Biochemist: The target is an enamine/imine deaminase from Gammaproteobacteria, and the site is mostly helical. It mixes basic residues (K41, K72), acidic ones (D77, E83), small nonpolar ones (A76, A80, V81) and one large aromatic, W85. How does a binder satisfy scattered charges while also covering the bare alanine patches between them?

Structural biologist: It has to match each charge with its opposite and shape the rest to fit closely. Everything we discuss here, structures and binding outcomes alike, is calculated; none of it comes from an experiment.

Biochemist: Here are the sequences, with residues counted straight along each chain.

Target: MSIKRNNPKPRLADSVEYSGLVYLSGQVPNDLTGDITQQTKDVFAKIDSLLAASNSDKTRILSAQVWIKDIKRDFADFNAVWESWMPIENSPARAAVEANMAREQVLVEIMVIAAQA

Starting antibody Fv, VH then VL: VH: QVQLQQSGSELVRPGASVKLSCKASGYTFDVGFMHWVKQRPGQGLEWIGTIVAYTRDTYYDEKFKNKATLTVDTSSSTAFMQLSSLTSEDSAVYFCTRRGSSSLYKADKFYWGQGTLVTVSA VL: QAVVTQESALTTSPGETVTLTCRSSTGAEIGGDELNWVQEKPDHFFTGLIGDVTFRSPGVPARFSGSLIGHKAALTITGAQTEDESVYFCALNLRTRLVFGGGTKLTVL

Structure prediction before any mutation:
């Protein structure tokens, strides 16, 4: 039983696998020109791809941490995208809070832990 | 603001099929849940089914799972409902409806299409 | 099999306050983001009034208000007007399913 670190970089890995779990680093959008709806869809596509690469999927997410730059403005629209993406029977433990991310244009960042198949 | 424009009334024969449309504007089409609802004269509202445009997942009431088929065309921002094997029991007004967006903690009301009258006549 | 129950009919007079109620037959608490109110006007014209139990959308007259009292949702019309004579439906929004009440016919005499 070993720790697998996928695409490690100086400050983080894309994901870490251990003991039937996959830990994703916080995901931010690739395209920062969009509104919260577009940025959230971009983040979900990245999460879907990373989970698939580690024998997992969104229905196996256990924990999700969500950081939103402007929660008063964007929370309703963020949740609309979330509810369209996440089947209600597979809802993870989730916290969503307001925070400034490292780059000014980032409206949302999401970090998840999922079970592997 | 959410606007739902439905196709015009239909006069059809028993045994035929009909495809109703609901063109949406005023929101990101592939976000949210589009519902379809039936109202017969003098009766209340019946939920037929729901489609999630993001995933294309569909959900149907048991009474309608062999009657209705829900689809979407995201390029035209249009939801569709096909009704098959029509009988007089299918004569009704059919609506599309969905939640609007709202403030931080509350969702807007549901927005309704104007309804499409389907008359099944022998 | 959730069923939502409403009064079948209520009568009020112009200027009076009237309250319509809506409850789930399962006895479960209605969530703060589940219950909606819809008005049916003549000729099958449906318009939403209240979202998430209490949220009155812009354009909906201020005399309409929504609340949650125990296991019941309530639609209150403060100072009813003759044009408020309509059928009012509550709808339980379970996201992938809607559950409608039977509708309350409000008469304003």
């Amino acid at each position: 039983m070993s720790i697998k670190r996928n695409n490690p970089k100086p400050r983080l890995a894309d994901s870490v696998e251990y003991s039937g779990l996959v830990y994703l680093s916080g995901q931010v959008p690739n395209d920062l020109t969009g509104d919260i709806t577009q940025q959230t869809k971009d983040v979900f596509a990245k999460i879907d791809s990373l989970l698939a690469a580690s024998n997992s999927d969104k229905t196996r997410i256990l924990s999700a941490q969500v950081w939103i730059k402007d929660i008063k403005r964007d929370f309703a629209d963020f949740n609309a995208v979330w509810e369209s993406w996440m089947p209600i029977e597979n809802s993870p433990a989730r916290a969503a809070v307001e925070a400034n991310m490292a780059r000014e244009q980032v409206l949302v960042e999401i970090m998840v832990i999922a079970a592997q198949a | 603001q959410v606007q739902l424009q439905q196709s015009g009334s239909e006069l059809v024969r028993p045994g035929a099929s009909v495809k109703l449309s609901c063109k949406a504007s005023g929101y990101t089409f592939d976000v949210g849940f589009m519902h379809w609802v039936k109202q017969r004269p003098g009766q209340g509202l019946e939920w037929i089914g729901t489609i999630v445009a993001y995933t294309r997942d569909t959900y149907y009431d048991e009474k309608f799972k062999n009657k209705a088929t829900l689809t979407v065309d995201t390029s035209s921002s249009t939801a569709f409902m096909q009704l098959s094997s029509l009988t007089s029991e299918d004569s009704a007004v059919y609506f599309c409806t969905r939640r609007g967006s709202s403030s931080l903690y509350k969702a807007d009301k549901f927005y309704w299409g104007q309804g499409t009258l389907v008359t099944v006549s022998a | 099999q959730a069923v939502v129950t409403q009064e079948s009919a209520l009568t009020t007079s112009p200027g009076e306050t009237v309250t319509l109620t809506c409850r789930s037959s399962t006895g479960a608490e209605i969530g703060g983001d589940e219950l909606n109110w819809v008005q049916e006007k003549p000729d099958h014209f449906f318009t939403g009034l209240i979202g998430d139990v209490t949220f009155r959308s812009p354009g909906v007259p201020a005399r309409f208000s929504g609340s949650l009292i125990g296991h019941k949702a309530a639609l209150t019309i403060t100072g009813a007007q003759t044009e408020d004579e309509s059928v009012y439906f509550c709808a339980l929004n379970l996201r992938t399913r809607l559950v409608f009440g039977g509708g309350t016919k409000l008469t304003v005499l």

Structural biologist: In the starting model, VH does most of the work. In CDR-H1, D30 forms a salt bridge with K41, V31 covers A80 and V81, G32 makes a backbone hydrogen bond to S84, and F33 lies on E83. In CDR-H2, V52 touches S84 and Y54 spans K41, S84 and W85. L104 in CDR-H3 reaches K72 and F75. From VL, R95 in CDR-L3 pairs with E83.

Biochemist: First step, in CDR-H2. Assess whether Y to R at position 54 of VH damages binding to the target.

Structural biologist: It does; predicted binding suffers badly, and the starting design remains the running best. Y54 rests its ring on K41, S84 and W85. With arginine, the model finds no placement it can trust, so there are no new contacts to read. A likely reason is that arginine gives up the aromatic ring and brings a positive charge towards K41, which is also positive.

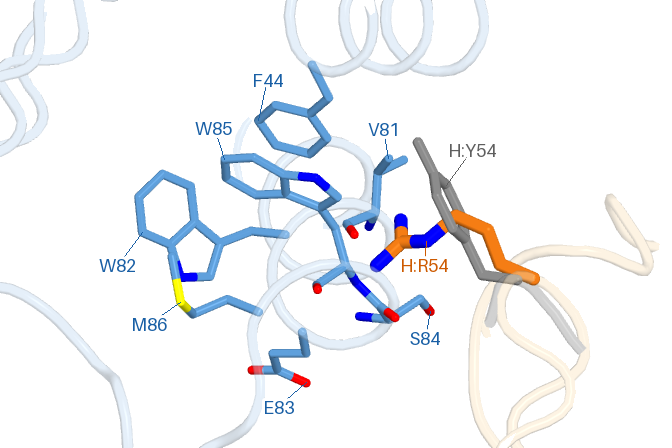
VH Y54R laid onto the earlier design's pose, with the old side chain in gray, the new one in orange and target residues in blue, among them S84 and W85. The close-ups each come from a single predicted structure, whose polar contacts are dashed; the discussion ignores those that don't recur across predictions.

Biochemist: Next step, in CDR-H1. Choose one label for T to D at position 28 of VH: beneficial, detrimental or neutral.

Structural biologist: Beneficial, and by a large predicted margin; it becomes the running best. T28 sits only at the fringe of T37 and K41. D28 lies against T37, hydrogen-bonds to Q38 and forms a salt bridge with K41. The gain probably comes from placing a negative charge beside a lysine. D30 keeps its own salt bridge to K41 and now packs against it too, though V31 loses its touch on V81.

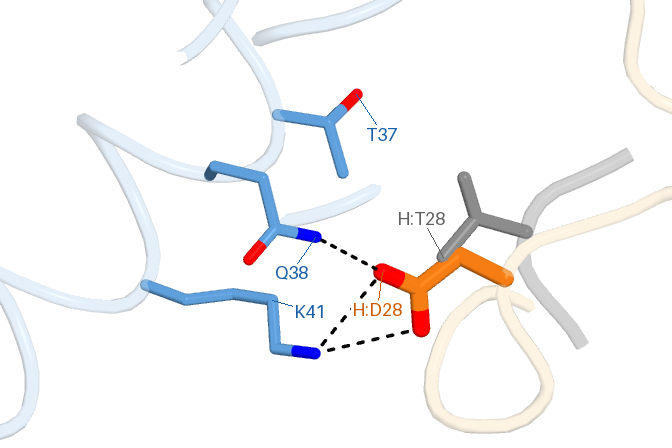
VH T28D, shown with target residues T37, Q38 and K41.

Biochemist: Now a step in VL. I'm working through a panel of designs: does V to A at position 53, in CDR-L2, make the binder stick better to the target?

Structural biologist: Yes, the prediction is improved binding, and this design becomes the running best. The contacts at position 53 don't say why, because neither valine nor alanine steadily touches the target. What changes is in CDR-H3 of the other chain: S101 now packs on A76 and hydrogen-bonds to D77, and Y105 settles on K72. How a trimmed VL side chain would lead to that is unclear.

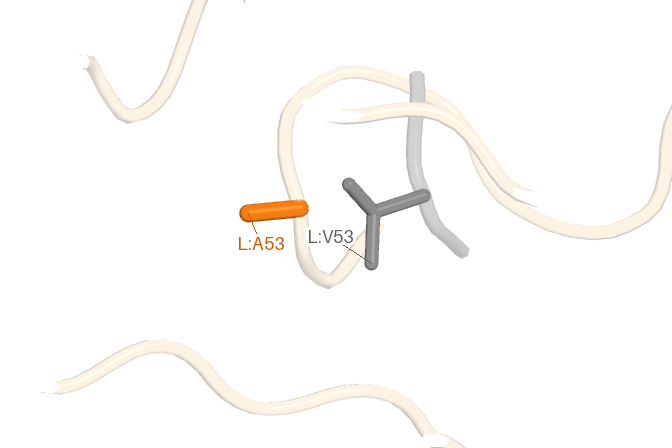
VL V53A, with no target residue close enough to be drawn.

Biochemist: The next step pairs two VH substitutions, D to E at position 30 in CDR-H1 and S to P at position 101 in CDR-H3. Should I prioritize the pair when choosing which binders to make?

Structural biologist: Yes, prioritize it; binding is predicted to rise, and the pair joins the running best. E30 keeps the salt bridge to K41 but no longer packs against that lysine. P101 gives up the hydrogen bond to D77 and instead covers A76 and A80. V31 regains V81, while T55 in CDR-H2 loses W85. A nonpolar proline suits two alanines, but the substitutions arrive together, so neither can claim the gain.

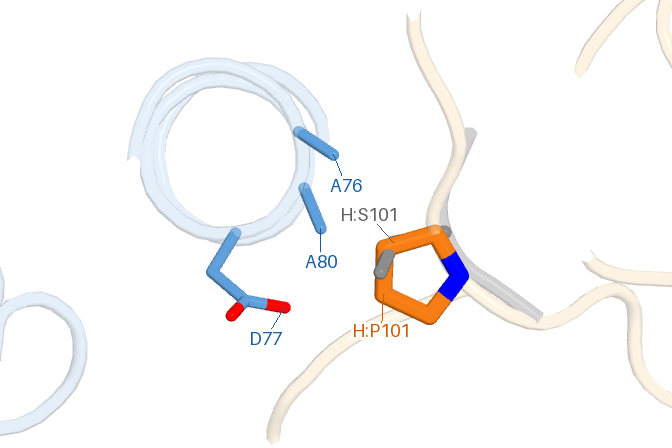
VH S101P, shown with target residues A76, D77 and A80.

Biochemist: Staying in CDR-H3, assess whether Y to E at position 105 of VH damages binding.

Structural biologist: It does; predicted binding gets worse, and the running best is unchanged. Y105 lies on K72. E105 makes no steady contact, even though its charge is opposite to the lysine's, so the lost ring probably matters more here than the charge gained. P101 and S103 also come away from the alanine patch.

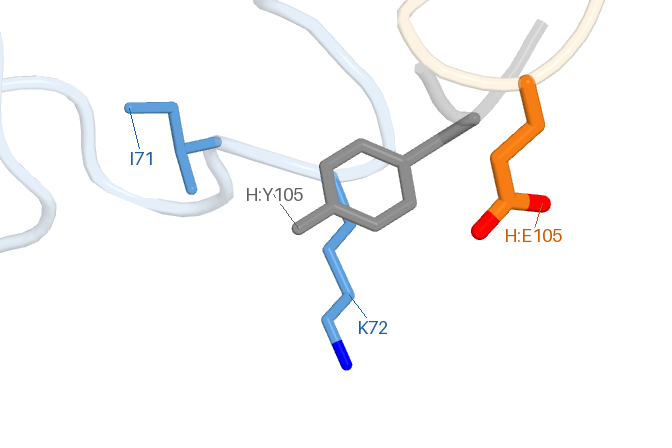
VH Y105E, shown with target residues I71 and K72.

Biochemist: The next step again has two VH substitutions: V to H at position 31 in CDR-H1 and S to M at position 102 in CDR-H3. Beneficial, detrimental or neutral?

Structural biologist: Detrimental, with a large predicted loss, so the running best stands. V31 covers A80 and V81, while S102 only grazes A76. With both replaced, the model has no dependable pose. Histidine is more polar than valine and fits a nonpolar patch less naturally, but this step can't show which substitution does the harm.

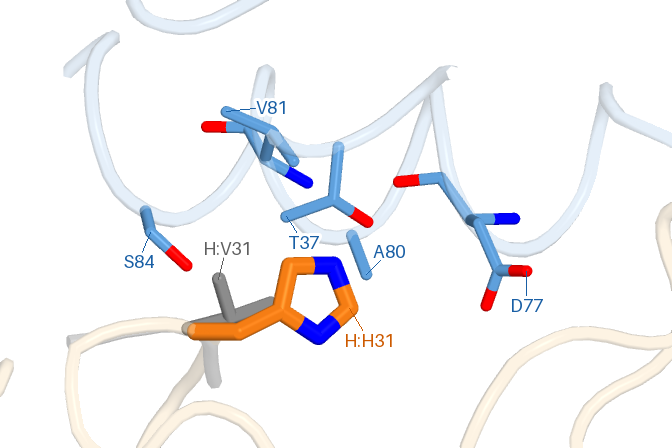
VH V31H laid onto the earlier design's pose, with target residues including A80, V81 and S84.

Biochemist: Another two-part step: Y to R at position 105 of VH, with L to I at position 94 of VL, in CDR-L3. Would that pair make the binder stick better?

Structural biologist: No, it makes predicted binding much worse, and the running best is kept. R105 loses the contact with K72, as E105 did. Since both charged replacements lack tyrosine's ring, that is the simplest shared explanation; arginine also has the same charge as K72. I94 loses the faint touch L94 had on I88, and V31 and P101 lose contacts as well. The share owed to the VL substitution is unknown.

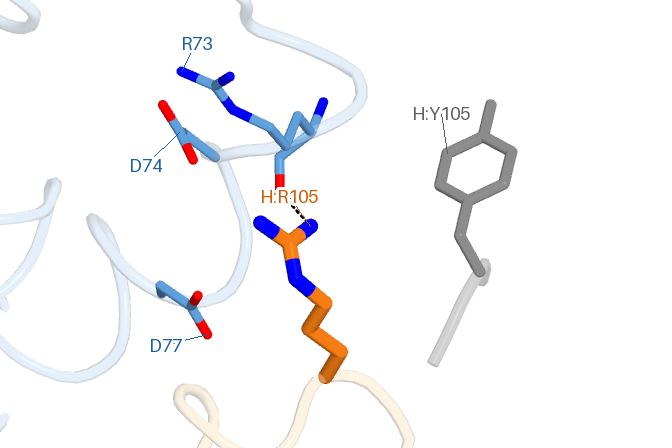
VH Y105R, with the old binder laid onto the new pose and target residues R73, D74 and D77.

Biochemist: Then take that VL position alone. Should I prioritize L to D at position 94?

Structural biologist: No, deprioritize it; binding is predicted to fall, and the running best doesn't change. Leucine and aspartate both just graze I88, so the contacts don't account for the drop. One possibility is that a charged group is a poor neighbor for a nonpolar isoleucine.

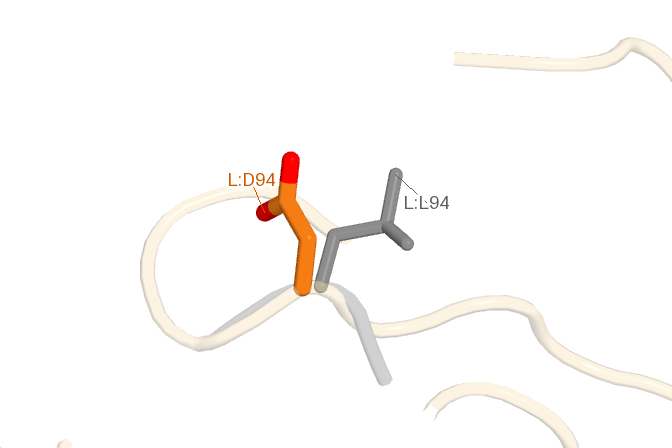
VL L94D, with no target residue close enough to be drawn.

Biochemist: One residue along in CDR-L3, assess whether R to I at position 95 of VL damages binding.

Structural biologist: It does, and the predicted loss is large; the running best stays put. R95 packs on E83 and I88 and forms a salt bridge with E83. I95 keeps only a slight touch on I88. Losing the positive charge that answers E83 is the likely cause. Over in CDR-H1, D28 also loses T37 and Q38, and V31 loses V81.

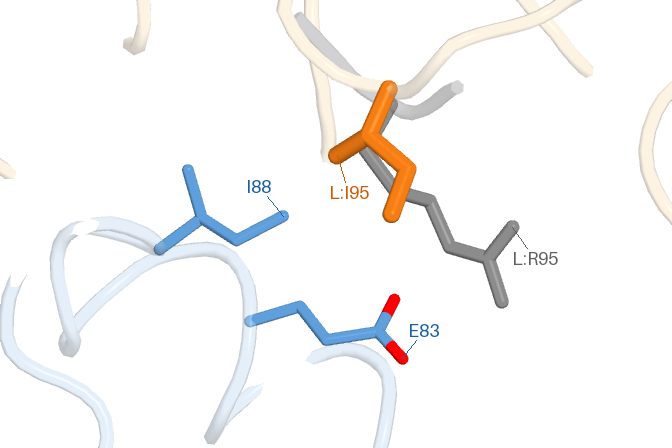
VL R95I, shown with target residues E83 and I88.

Biochemist: Back to CDR-H3, with a single substitution, S to T at position 102 of VH. Which label?

Structural biologist: Detrimental, again by a wide predicted margin, and the running best holds. T102 actually gains a contact, packing on A76 where S102 only grazes it. But P101 loses A76 and A80, and S103 loses A76. The bulkier side chain probably takes space its neighbors were using.

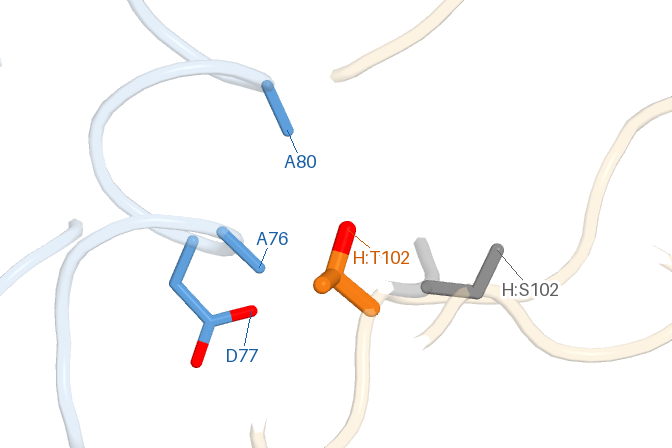
VH S102T, with the old binder laid onto the new pose and target residues A76, D77 and A80.

Biochemist: Next, two VH substitutions together: V to Q at position 31 in CDR-H1 and V to I at position 52 in CDR-H2. Does this pair improve binding?

Structural biologist: No, predicted binding is far worse, and the running best remains. The antibody docks differently: Q31 lands on L32, and I52 on N30 and K46 of the target. The contacts with A80, V81 and S84 are gone. Polar glutamine is a doubtful match for the nonpolar patch, but the two substitutions can't be separated.

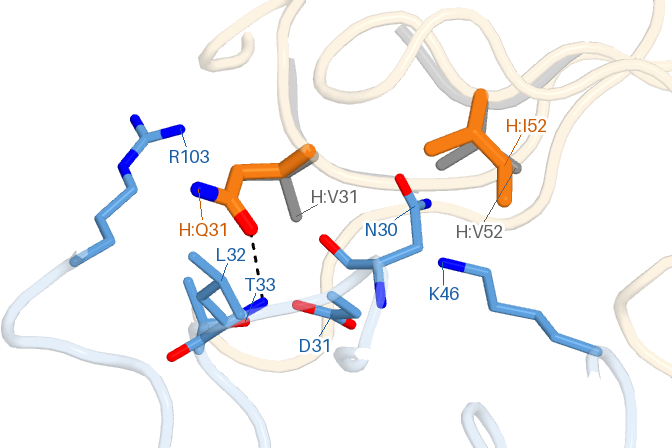
VH V31Q and V52I, with the old binder laid onto the new pose and target residues including N30, L32 and K46.

Biochemist: Position 102 of VH once more, now S to P. Is it one to prioritize?

Structural biologist: No, leave it low on the list; binding is predicted to fall sharply, and the running best is unaltered. P102 covers A76, D77 and A80, and T55 regains W85, yet P101 and S103 lose their alanine contacts. As with threonine, a larger residue at 102 seems to displace its neighbors rather than add to them.

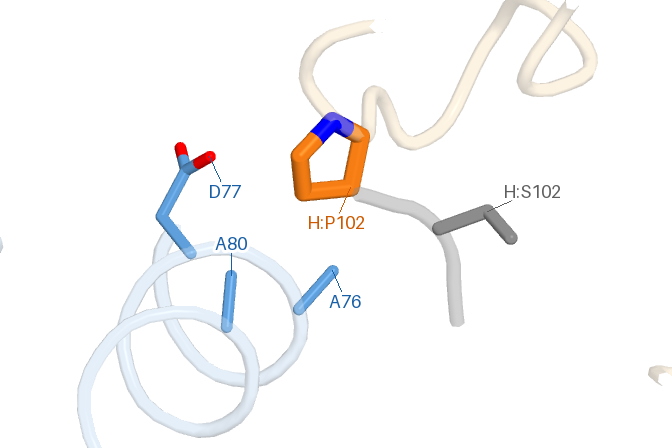
VH S102P, shown with target residues A76, D77 and A80.

Biochemist: Now D to T at position 28, which restores the original residue, together with S to H at position 102, both in VH. Does this damage binding?

Structural biologist: It does, heavily, by prediction, and the running best is retained. T28 still touches T37 but loses the hydrogen bond to Q38 and the salt bridge with K41. H102 packs on A76 while P101 and S103 come off the patch. Both changes look costly, but their shares can't be divided.

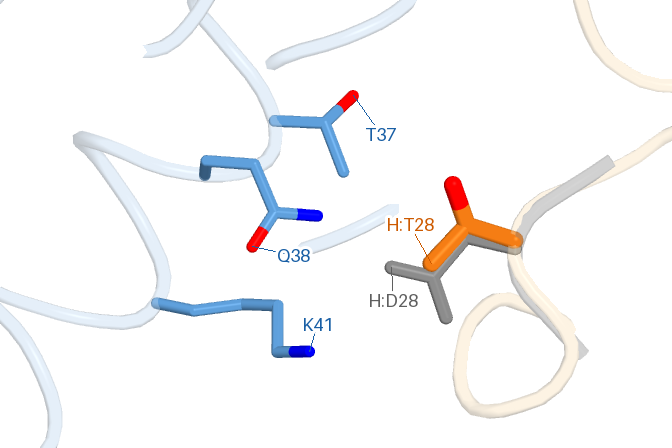
VH D28T, shown with target residues T37, Q38 and K41.

Biochemist: And P to A at position 101 of VH, on its own: beneficial, detrimental or neutral?

Structural biologist: Detrimental; predicted binding is worse, and the running best stays. A101 still packs on A76 but no longer reaches A80. Alanine is nonpolar too, so the smaller surface is the probable reason.

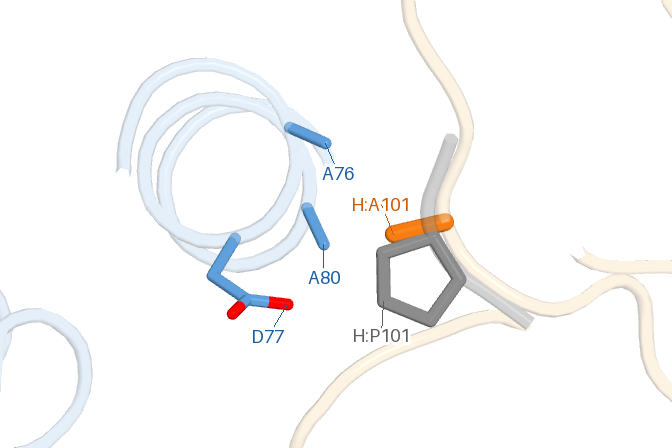
VH P101A, shown with target residues A76, D77 and A80.

Biochemist: So which design comes out on top?

Structural biologist: The one carrying T28D, D30E and S101P in VH and V53A in VL. It is predicted to bind far better than the start, with a confidently modelled interface.

Final design, VH then VL: VH: QVQLQQSGSELVRPGASVKLSCKASGYDFEVGFMHWVKQRPGQGLEWIGTIVAYTRDTYYDEKFKNKATLTVDTSSSTAFMQLSSLTSEDSAVYFCTRRGPSSLYKADKFYWGQGTLVTVSA VL: QAVVTQESALTTSPGETVTLTCRSSTGAEIGGDELNWVQEKPDHFFTGLIGDATFRSPGVPARFSGSLIGHKAALTITGAQTEDESVYFCALNLRTRLVFGGGTKLTVL

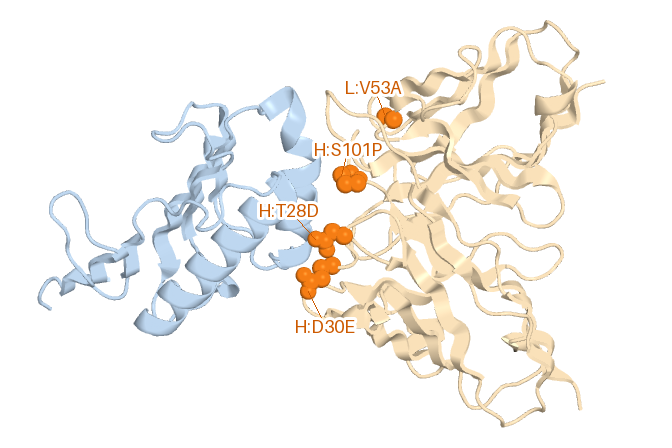
The whole final complex, with the target in pale blue, the binder in pale orange and the side chains that differ from the start as orange spheres.

Biochemist: What does this target want from a binder?

Structural biologist: The predictions favor acids in CDR-H1 facing K41: D28, which also reaches Q38, and an acid at 30, where aspartate and glutamate both hold the salt bridge. They favor a positive charge at VL position 95 to answer E83. Y54 should keep its ring over K41, S84 and W85, and Y105 its ring on K72, since neither charged replacement at 105 holds that contact.

Biochemist: And the alanine patch?

Structural biologist: It favors close, nonpolar cover. P101 is predicted to do better than alanine there, though its advantage over serine was only seen alongside D30E. Keep S102 small: threonine and proline each fail alone, and methionine and histidine fail in company. Valine at 31 looks worth keeping over A80 and V81, but its polar replacements were only tried with partners. Avoid aspartate at VL position 94, and treat V53A as helpful for reasons the contacts don't reveal.